# Fitting a nanobody to an RteC domain

How can a binder grip a surface where lysines, an arginine and an aspartate surround a few hydrophobic side chains and a stretch of exposed backbone? It has to cover the nonpolar patches while leaving charged groups either a partner or access to water. That is the problem posed by this site on an RteC domain-containing protein from Dysgonomonadaceae.

Target sequence: MSKAIQMIDCAINFVKAENESNSHNKKNKKYSKYQWTADISNLVELAYAILESDCVNNGDAEIMAFVEFLGEMFNIKIGRCSDFYYKMRTKSGSRTAFLQKLIKALEARMDRDDEKRSN

Starting nanobody: QVQLVESGGGLAKPGGSLRLSCVATGTTVSNQDGGWYRQAPGKDRELVAEITGDGELDYADSVKGRFTISRDDAKNAVYLQMSDLKSEDTAVYYCNIEASERYGGRIDAYIYWGQGTRVTVSS

Here is the predicted structure of the unmutated complex.
Amino acid sequence: MSKAIQMIDCAINFVKAENESNSHNKKNKKYSKYQWTADISNLVELAYAILESDCVNNGDAEIMAFVEFLGEMFNIKIGRCSDFYYKMRTKSGSRTAFLQKLIKALEARMDRDDEKRSN
Amino acid sequence: QVQLVESGGGLAKPGGSLRLSCVATGTTVSNQDGGWYRQAPGKDRELVAEITGDGELDYADSVKGRFTISRDDAKNAVYLQMSDLKSEDTAVYYCNIEASERYGGRIDAYIYWGQGTRVTVSS
């Protein structure tokens, strides 16, 4: 009994120390080496599209947390993402221009790679 | 602290004109996206006009040829010149600024909204 409790206390203290060290390291963490350099609305468009496809957490991911996560990966802090979504939704012309650009860019790469192999 | 103050709304007759002004403090409008939105009673807020940081313009189909958006960097303001007003232009008009600021290696992006100015077009 006494030794088992001491082992549990040691494990708890070890986990607490690791969490504090990880929190301190995250606080001091340098920025991601990947910087988003396109329009901020493009990142928001991508985030909404990903979540609407239900491919994250079986469709249970929340948009605000997901946008924050993506922003941190690309050194971006996005304020109220619903405002960016609202502006994107109300654009004249295409409301999904960035997604269409991504499709065309990827298809062009595949076409170049196919031509390289046939040559 | 960022504030956007709209002015220039009021009562107009069909075919009339109004000029809306949006003056920003606490941020600059130069090289930022600016825009005007409107909300009629019982409807969602909708885009009217937008001017991008590099000066590209976008208009709702319902106002093309009648409204003109512009930006004055020296006065730190965004304007909406409204001409040939129609009853369906009756709404509260809101300006916004999409501002991006660099803090070290991070870019912080925010959208700021004004409090609104009322436009009523009636015969």

Every structure and binding effect here is computed, not measured. Residues are numbered sequentially along each chain, without an antibody scheme. Mutations are always in the nanobody, and each variant is compared with the template, the best design so far.

Initially, the nanobody's CDR3 loop forms backbone hydrogen bonds with target N75, K77 and G79. Its framework meets the helix carrying target D83, Y86, K87 and T90, while CDR2 reaches target K87 and S92.

## CDR3 across helix and strand

Problem: What does I111D do in CDR3?

Solution: Predicted affinity falls sharply. Isoleucine rests against target D83, F84 and K87, whereas the aspartate variant cannot be placed reliably. Removing hydrophobic cover from F84 and bringing an acid near D83 are both plausible costs.

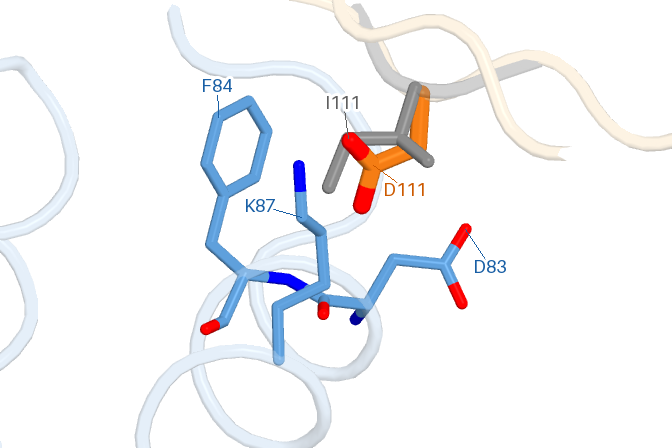
I111D laid onto the earlier pose, with the old side chain gray, the new one orange and target D83, F84 and K87 blue. Each close-up shows one of several predicted models, with close polar atoms joined by dashes; the description keeps to bonds found in a majority of the models.

Problem: How does the charge reversal R106D fare?

Solution: It ranks far worse. Arginine lies against target I76 and K77, close to the lysine's positive charge, so an acid might seem attractive. Yet no dependable pose emerges, suggesting that packing matters more here than charge pairing.

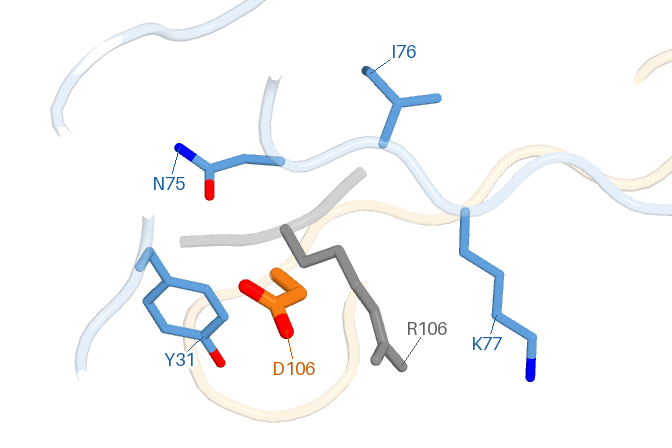
R106D overlaid on the earlier pose, with target Y31, N75, I76 and K77.

Problem: What if E98A and Y110S shorten two side chains?

Solution: Computed binding is about unchanged, and the template stays. Position 98 gives up contact with target F84 and a salt bridge to K87, while serine only grazes target G79, where tyrosine rested. These contacts seem dispensable here, unless the mutations offset each other.

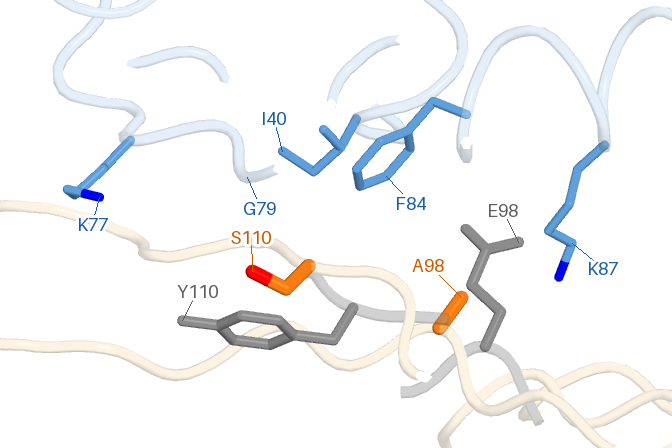
E98A and Y110S with target G79, F84 and K87.

Problem: What comes of combining G105P, D108E and Y110R?

Solution: Predicted affinity rises, and this variant becomes the template. Proline settles against target Y31, which glycine hardly reached, and may also stiffen the loop. Position 108 still meets target K77, and 110 still meets target G79, now near the like charge of R80. Binder E98 loses its salt bridge to target K87. The gain cannot be assigned to any single mutation.

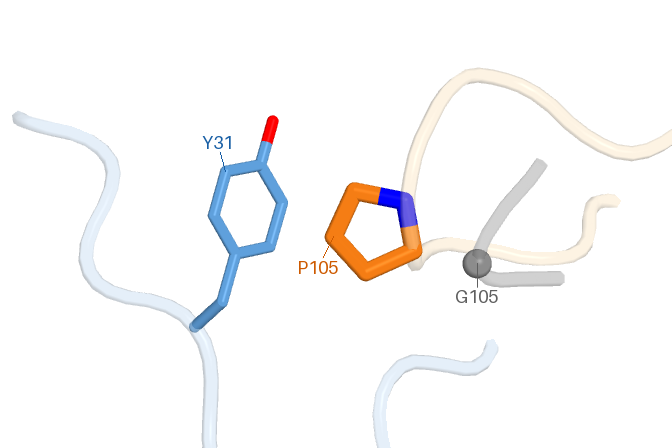
G105P beside target Y31.

Problem: Does R110K, which keeps the positive charge, make a difference?

Solution: Computed binding goes down. Lysine still touches target G79 and avoids R80, but binder L47 and N96 lose their packing against target K91 and K87, respectively. Arginine may support the overall fit through more than its charge.

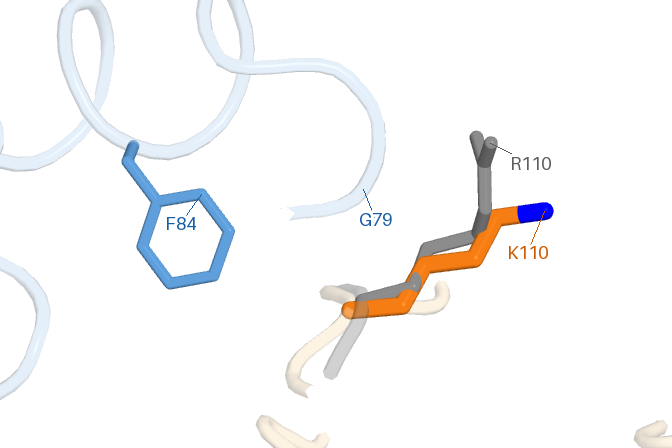
R110K near target G79 and F84, with the old binder laid onto the new pose.

Problem: What happens when R106L replaces a charge with a hydrocarbon?

Solution: Predicted affinity increases, so leucine joins the template. The arginine had been touching target N75, close to positively charged K29. Leucine contacts both N75 and I76 on the target, probably adding useful packing while relieving repulsion.

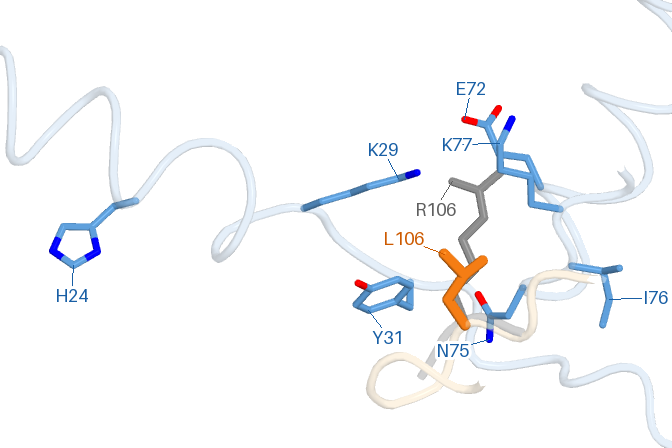
R106L among target K29, Y31, N75, I76 and K77.

Problem: How do D58G in CDR2 and E98W and R110E in CDR3 act together?

Solution: The variant ranks far worse and has no trustworthy pose. In the template, D58 hydrogen-bonds to target S92, E98 touches target F84, and R110 touches target G79. A lost bond, added bulk or reversed charge could each be responsible.

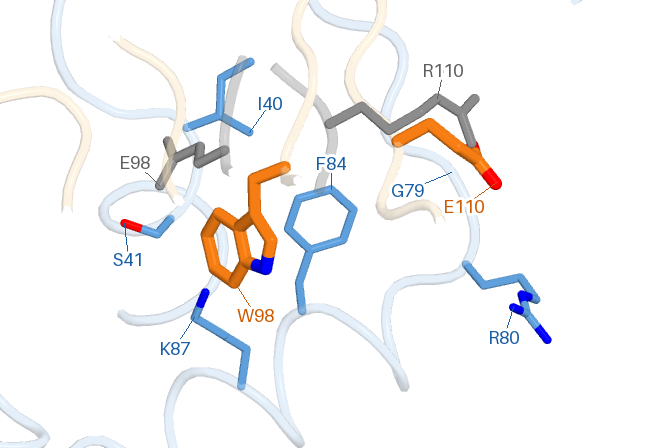
E98W and R110E with target G79, R80, F84 and K87.

## The paired backbone and its flanking side chains

Problem: What is the effect of A109L?

Solution: It is predicted to impair binding severely. Alanine sits against target I40 while its backbone bonds to target K77 and G79. Leucine leaves the complex without a reliable arrangement, perhaps because its bulk is hard to fit so close to the paired backbones.

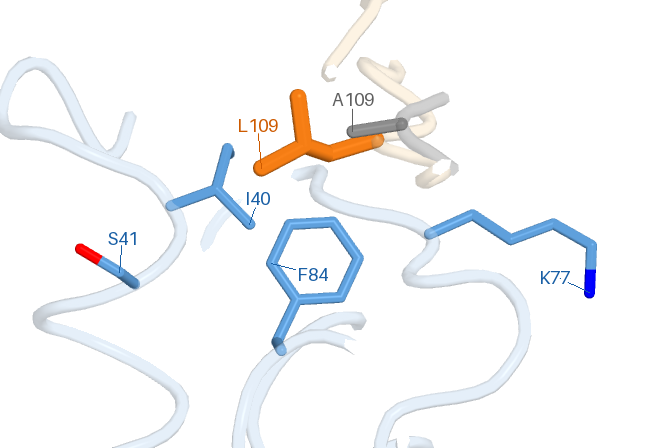
A109L overlaid on the earlier pose, with target I40, S41, K77 and F84.

Problem: Where do the smaller side chains of L106S and I111V lead?

Solution: Computed binding goes down steeply. Serine gains contact with target Y31 and a hydrogen bond to the N75 backbone, but loses leucine's contact with target I76. Valine keeps isoleucine's partners. Binder E50 and E98 gain salt bridges, while binder Y37 loses contact with target K87. Reduced hydrophobic burial may outweigh the polar gains, though the contacts do not settle this.

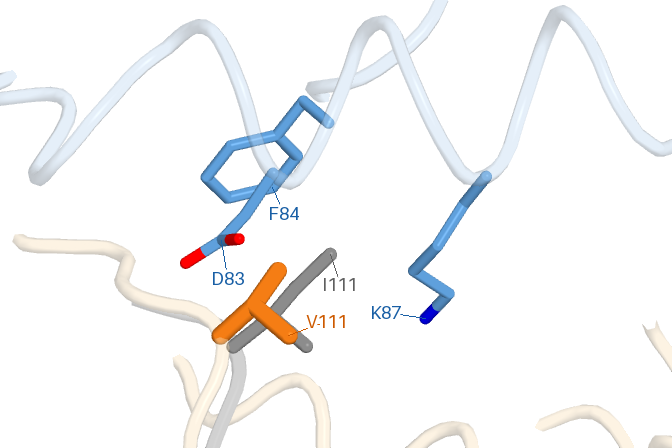
I111V against target D83, F84 and K87.

Problem: What follows when E108W and I111H introduce rings?

Solution: Predicted affinity decreases greatly, and no convincing pose is found. The template sets E108 against target K77 and I111 against target D83, F84 and K87. Polar histidine may suit that patch poorly, but tryptophan could also be at fault.

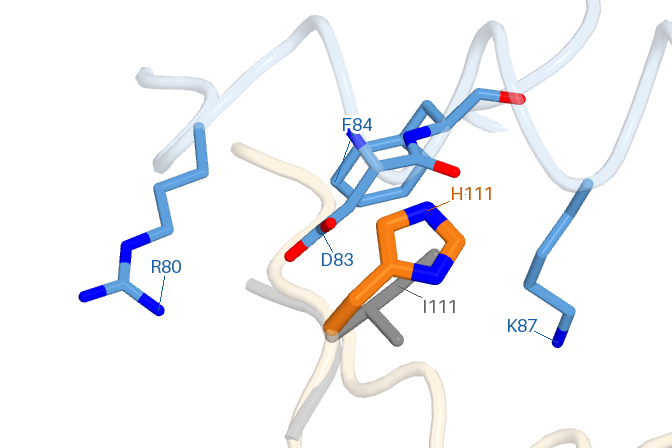
I111H overlaid on the earlier pose, with target R80, D83, F84 and K87.

Problem: How does L106F fare alongside A109G?

Solution: The pair ranks far worse, with its placement uncertain. Phenylalanine replaces the leucine lying on target N75 and I76. Glycine removes the methyl group that meets target I40, and may loosen the paired backbone.

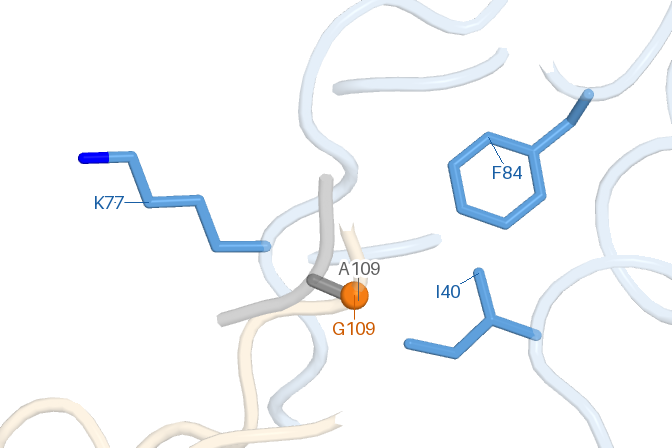
A109G near target I40, K77 and F84.

Problem: And L106F alone?

Solution: Predicted affinity falls, though less steeply. The ring keeps contact with target N75 but loses I76, so leucine's branched shape seems to fit better. The comparison also suggests that A109G adds its own cost in the preceding pair.

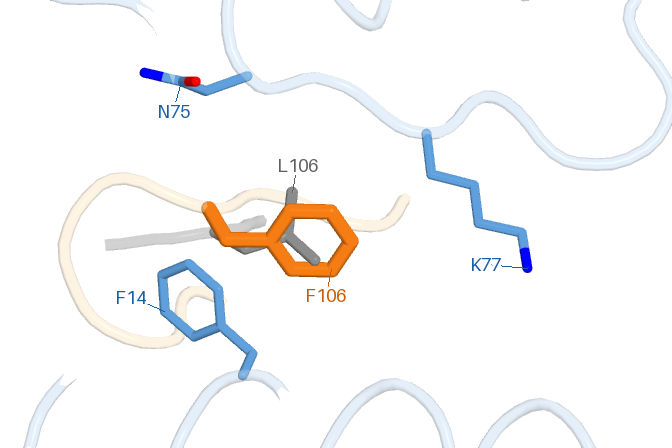
L106F near target F14, N75 and K77, with the old binder laid onto the new pose.

Problem: What do L106D and E108Y do together?

Solution: Computed binding goes down markedly. Aspartate only brushes the target, and both position 106 and binder I107 lose contact with target I76. Tyrosine still meets target K77, without glutamate's complementary charge. Uncovering I76 is a likely contributor.

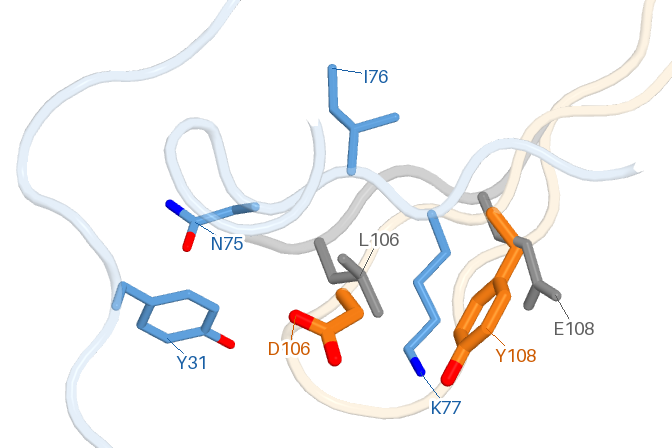
L106D and E108Y with target Y31, N75, I76 and K77.

Problem: What results from E108D and R110E, near the target's K77 and R80?

Solution: The variant ranks far worse. Aspartate retains the K77 contact, but glutamate scarcely reaches R80 or target G79, where arginine rested. Binder Y37 and N96 lose hydrogen bonds to target T90 and K87, although binder E98 regains its salt bridge. Opposite charges apparently offer little without a close fit.

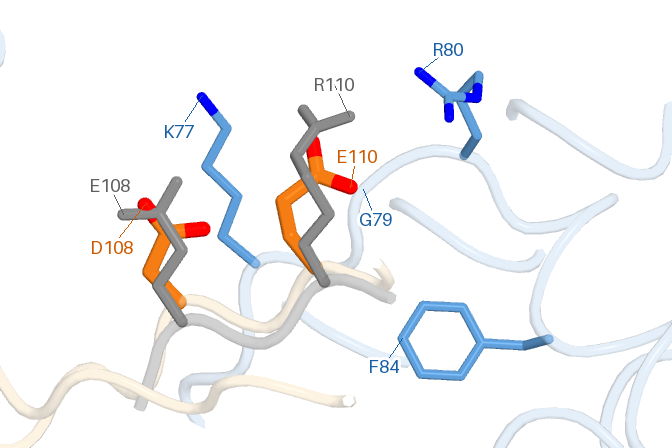
R110E and E108D with target K77, G79, R80 and F84.

## CDR2 and the edges of the interface

Problem: How does E50N in CDR2 fare with Y103T in CDR3?

Solution: The pair is predicted to improve binding, and both mutations enter the template. Asparagine replaces a salt bridge to target K87 with a hydrogen bond, position 103 remains marginal to target Y31, and binder R110 now leans on target R80. A neutral amide may be cheaper to bury than an acid, but neither mutation is tested alone.

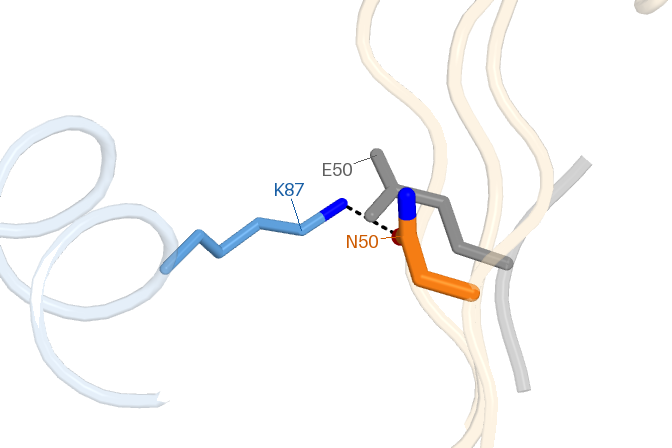
E50N beside target K87.

Problem: What is the joint effect of Y59Q, A109R and R110S?

Solution: Predicted affinity falls a long way. Position 59 loses its backbone hydrogen bond to target S92, position 110 loses its packing against target G79 and R80, and binder Y37 and L47 let go of target T90. Arginine at 109 preserves the backbone pairing and touches target I40 and F84, so bulk there need not break the pairing, though it may shift the binder.

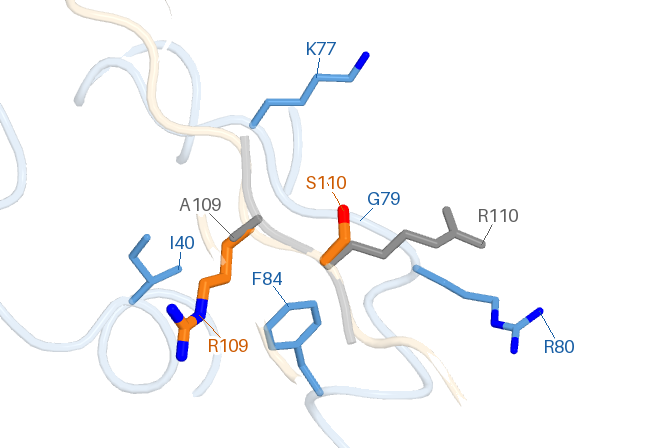
A109R and R110S with target I40, K77, G79, R80 and F84.

Problem: What happens with two glutamines, D58Q and P105Q?

Solution: This variant ranks worse. Position 58 loses its hydrogen bonding to target S92. Position 105 still meets target Y31, but without proline's rigidity, and either change could matter. Binder W113 also gains packing against target D83, while binder Y37 loses packing against target T90.

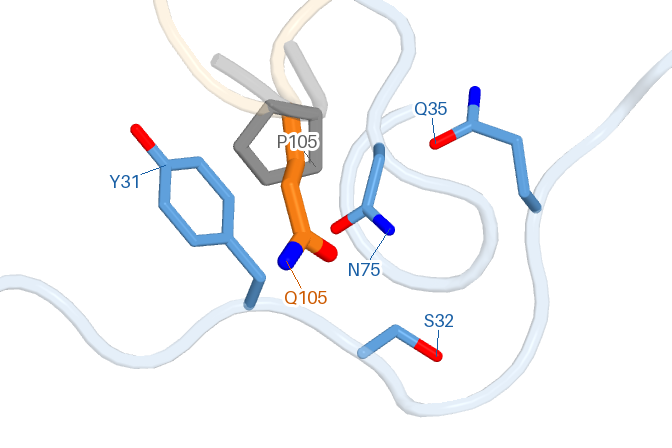
P105Q with target Y31, S32, Q35 and N75.

## The whole interface

The best design carries E50N, Y103T, G105P, R106L, D108E and Y110R. It ranks far better than the start, and its interface is predicted with confidence.

Final sequence: QVQLVESGGGLAKPGGSLRLSCVATGTTVSNQDGGWYRQAPGKDRELVANITGDGELDYADSVKGRFTISRDDAKNAVYLQMSDLKSEDTAVYYCNIEASERTGPLIEARIYWGQGTRVTVSS

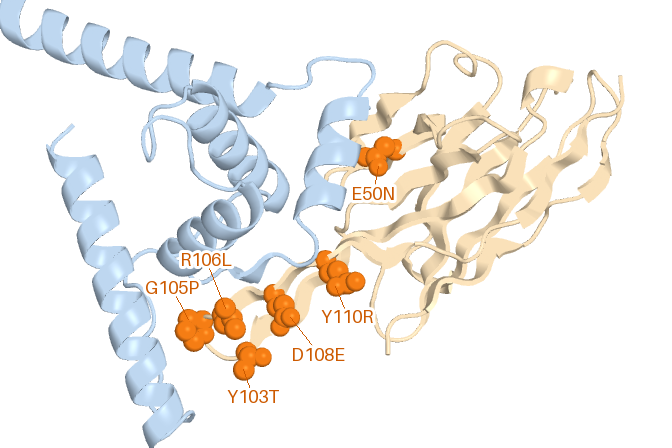
The final complex, with the target pale blue, the binder pale orange and side chains that differ from the start as orange spheres.

The predictions favor a CDR3 that pairs its backbone, at I107 and A109, with target N75, K77 and G79. Around that pairing they favor aliphatic side chains of particular sizes: leucine at 106 against target I76, alanine at 109 against I40, and isoleucine at 111 against F84. Arginine is preferred to lysine at 110, despite nearby target R80. Binder P105 and E108, facing target Y31 and K77, are supported only by combined mutations.

Toward the other end of the site, the favored design hydrogen-bonds to target K87 through N50 and N96, and to target S92 through D58 and the Y59 backbone. Framework Y37, L47 and W113 hold the target helix.

The predictions argue against acids at 106 or 111, an aromatic ring at 106 and resizing 109, and both combinations with glutamate at 110 fare poorly. Although this site is rich in positive charge, they favor close packing and well-placed hydrogen bonds over simply adding acids.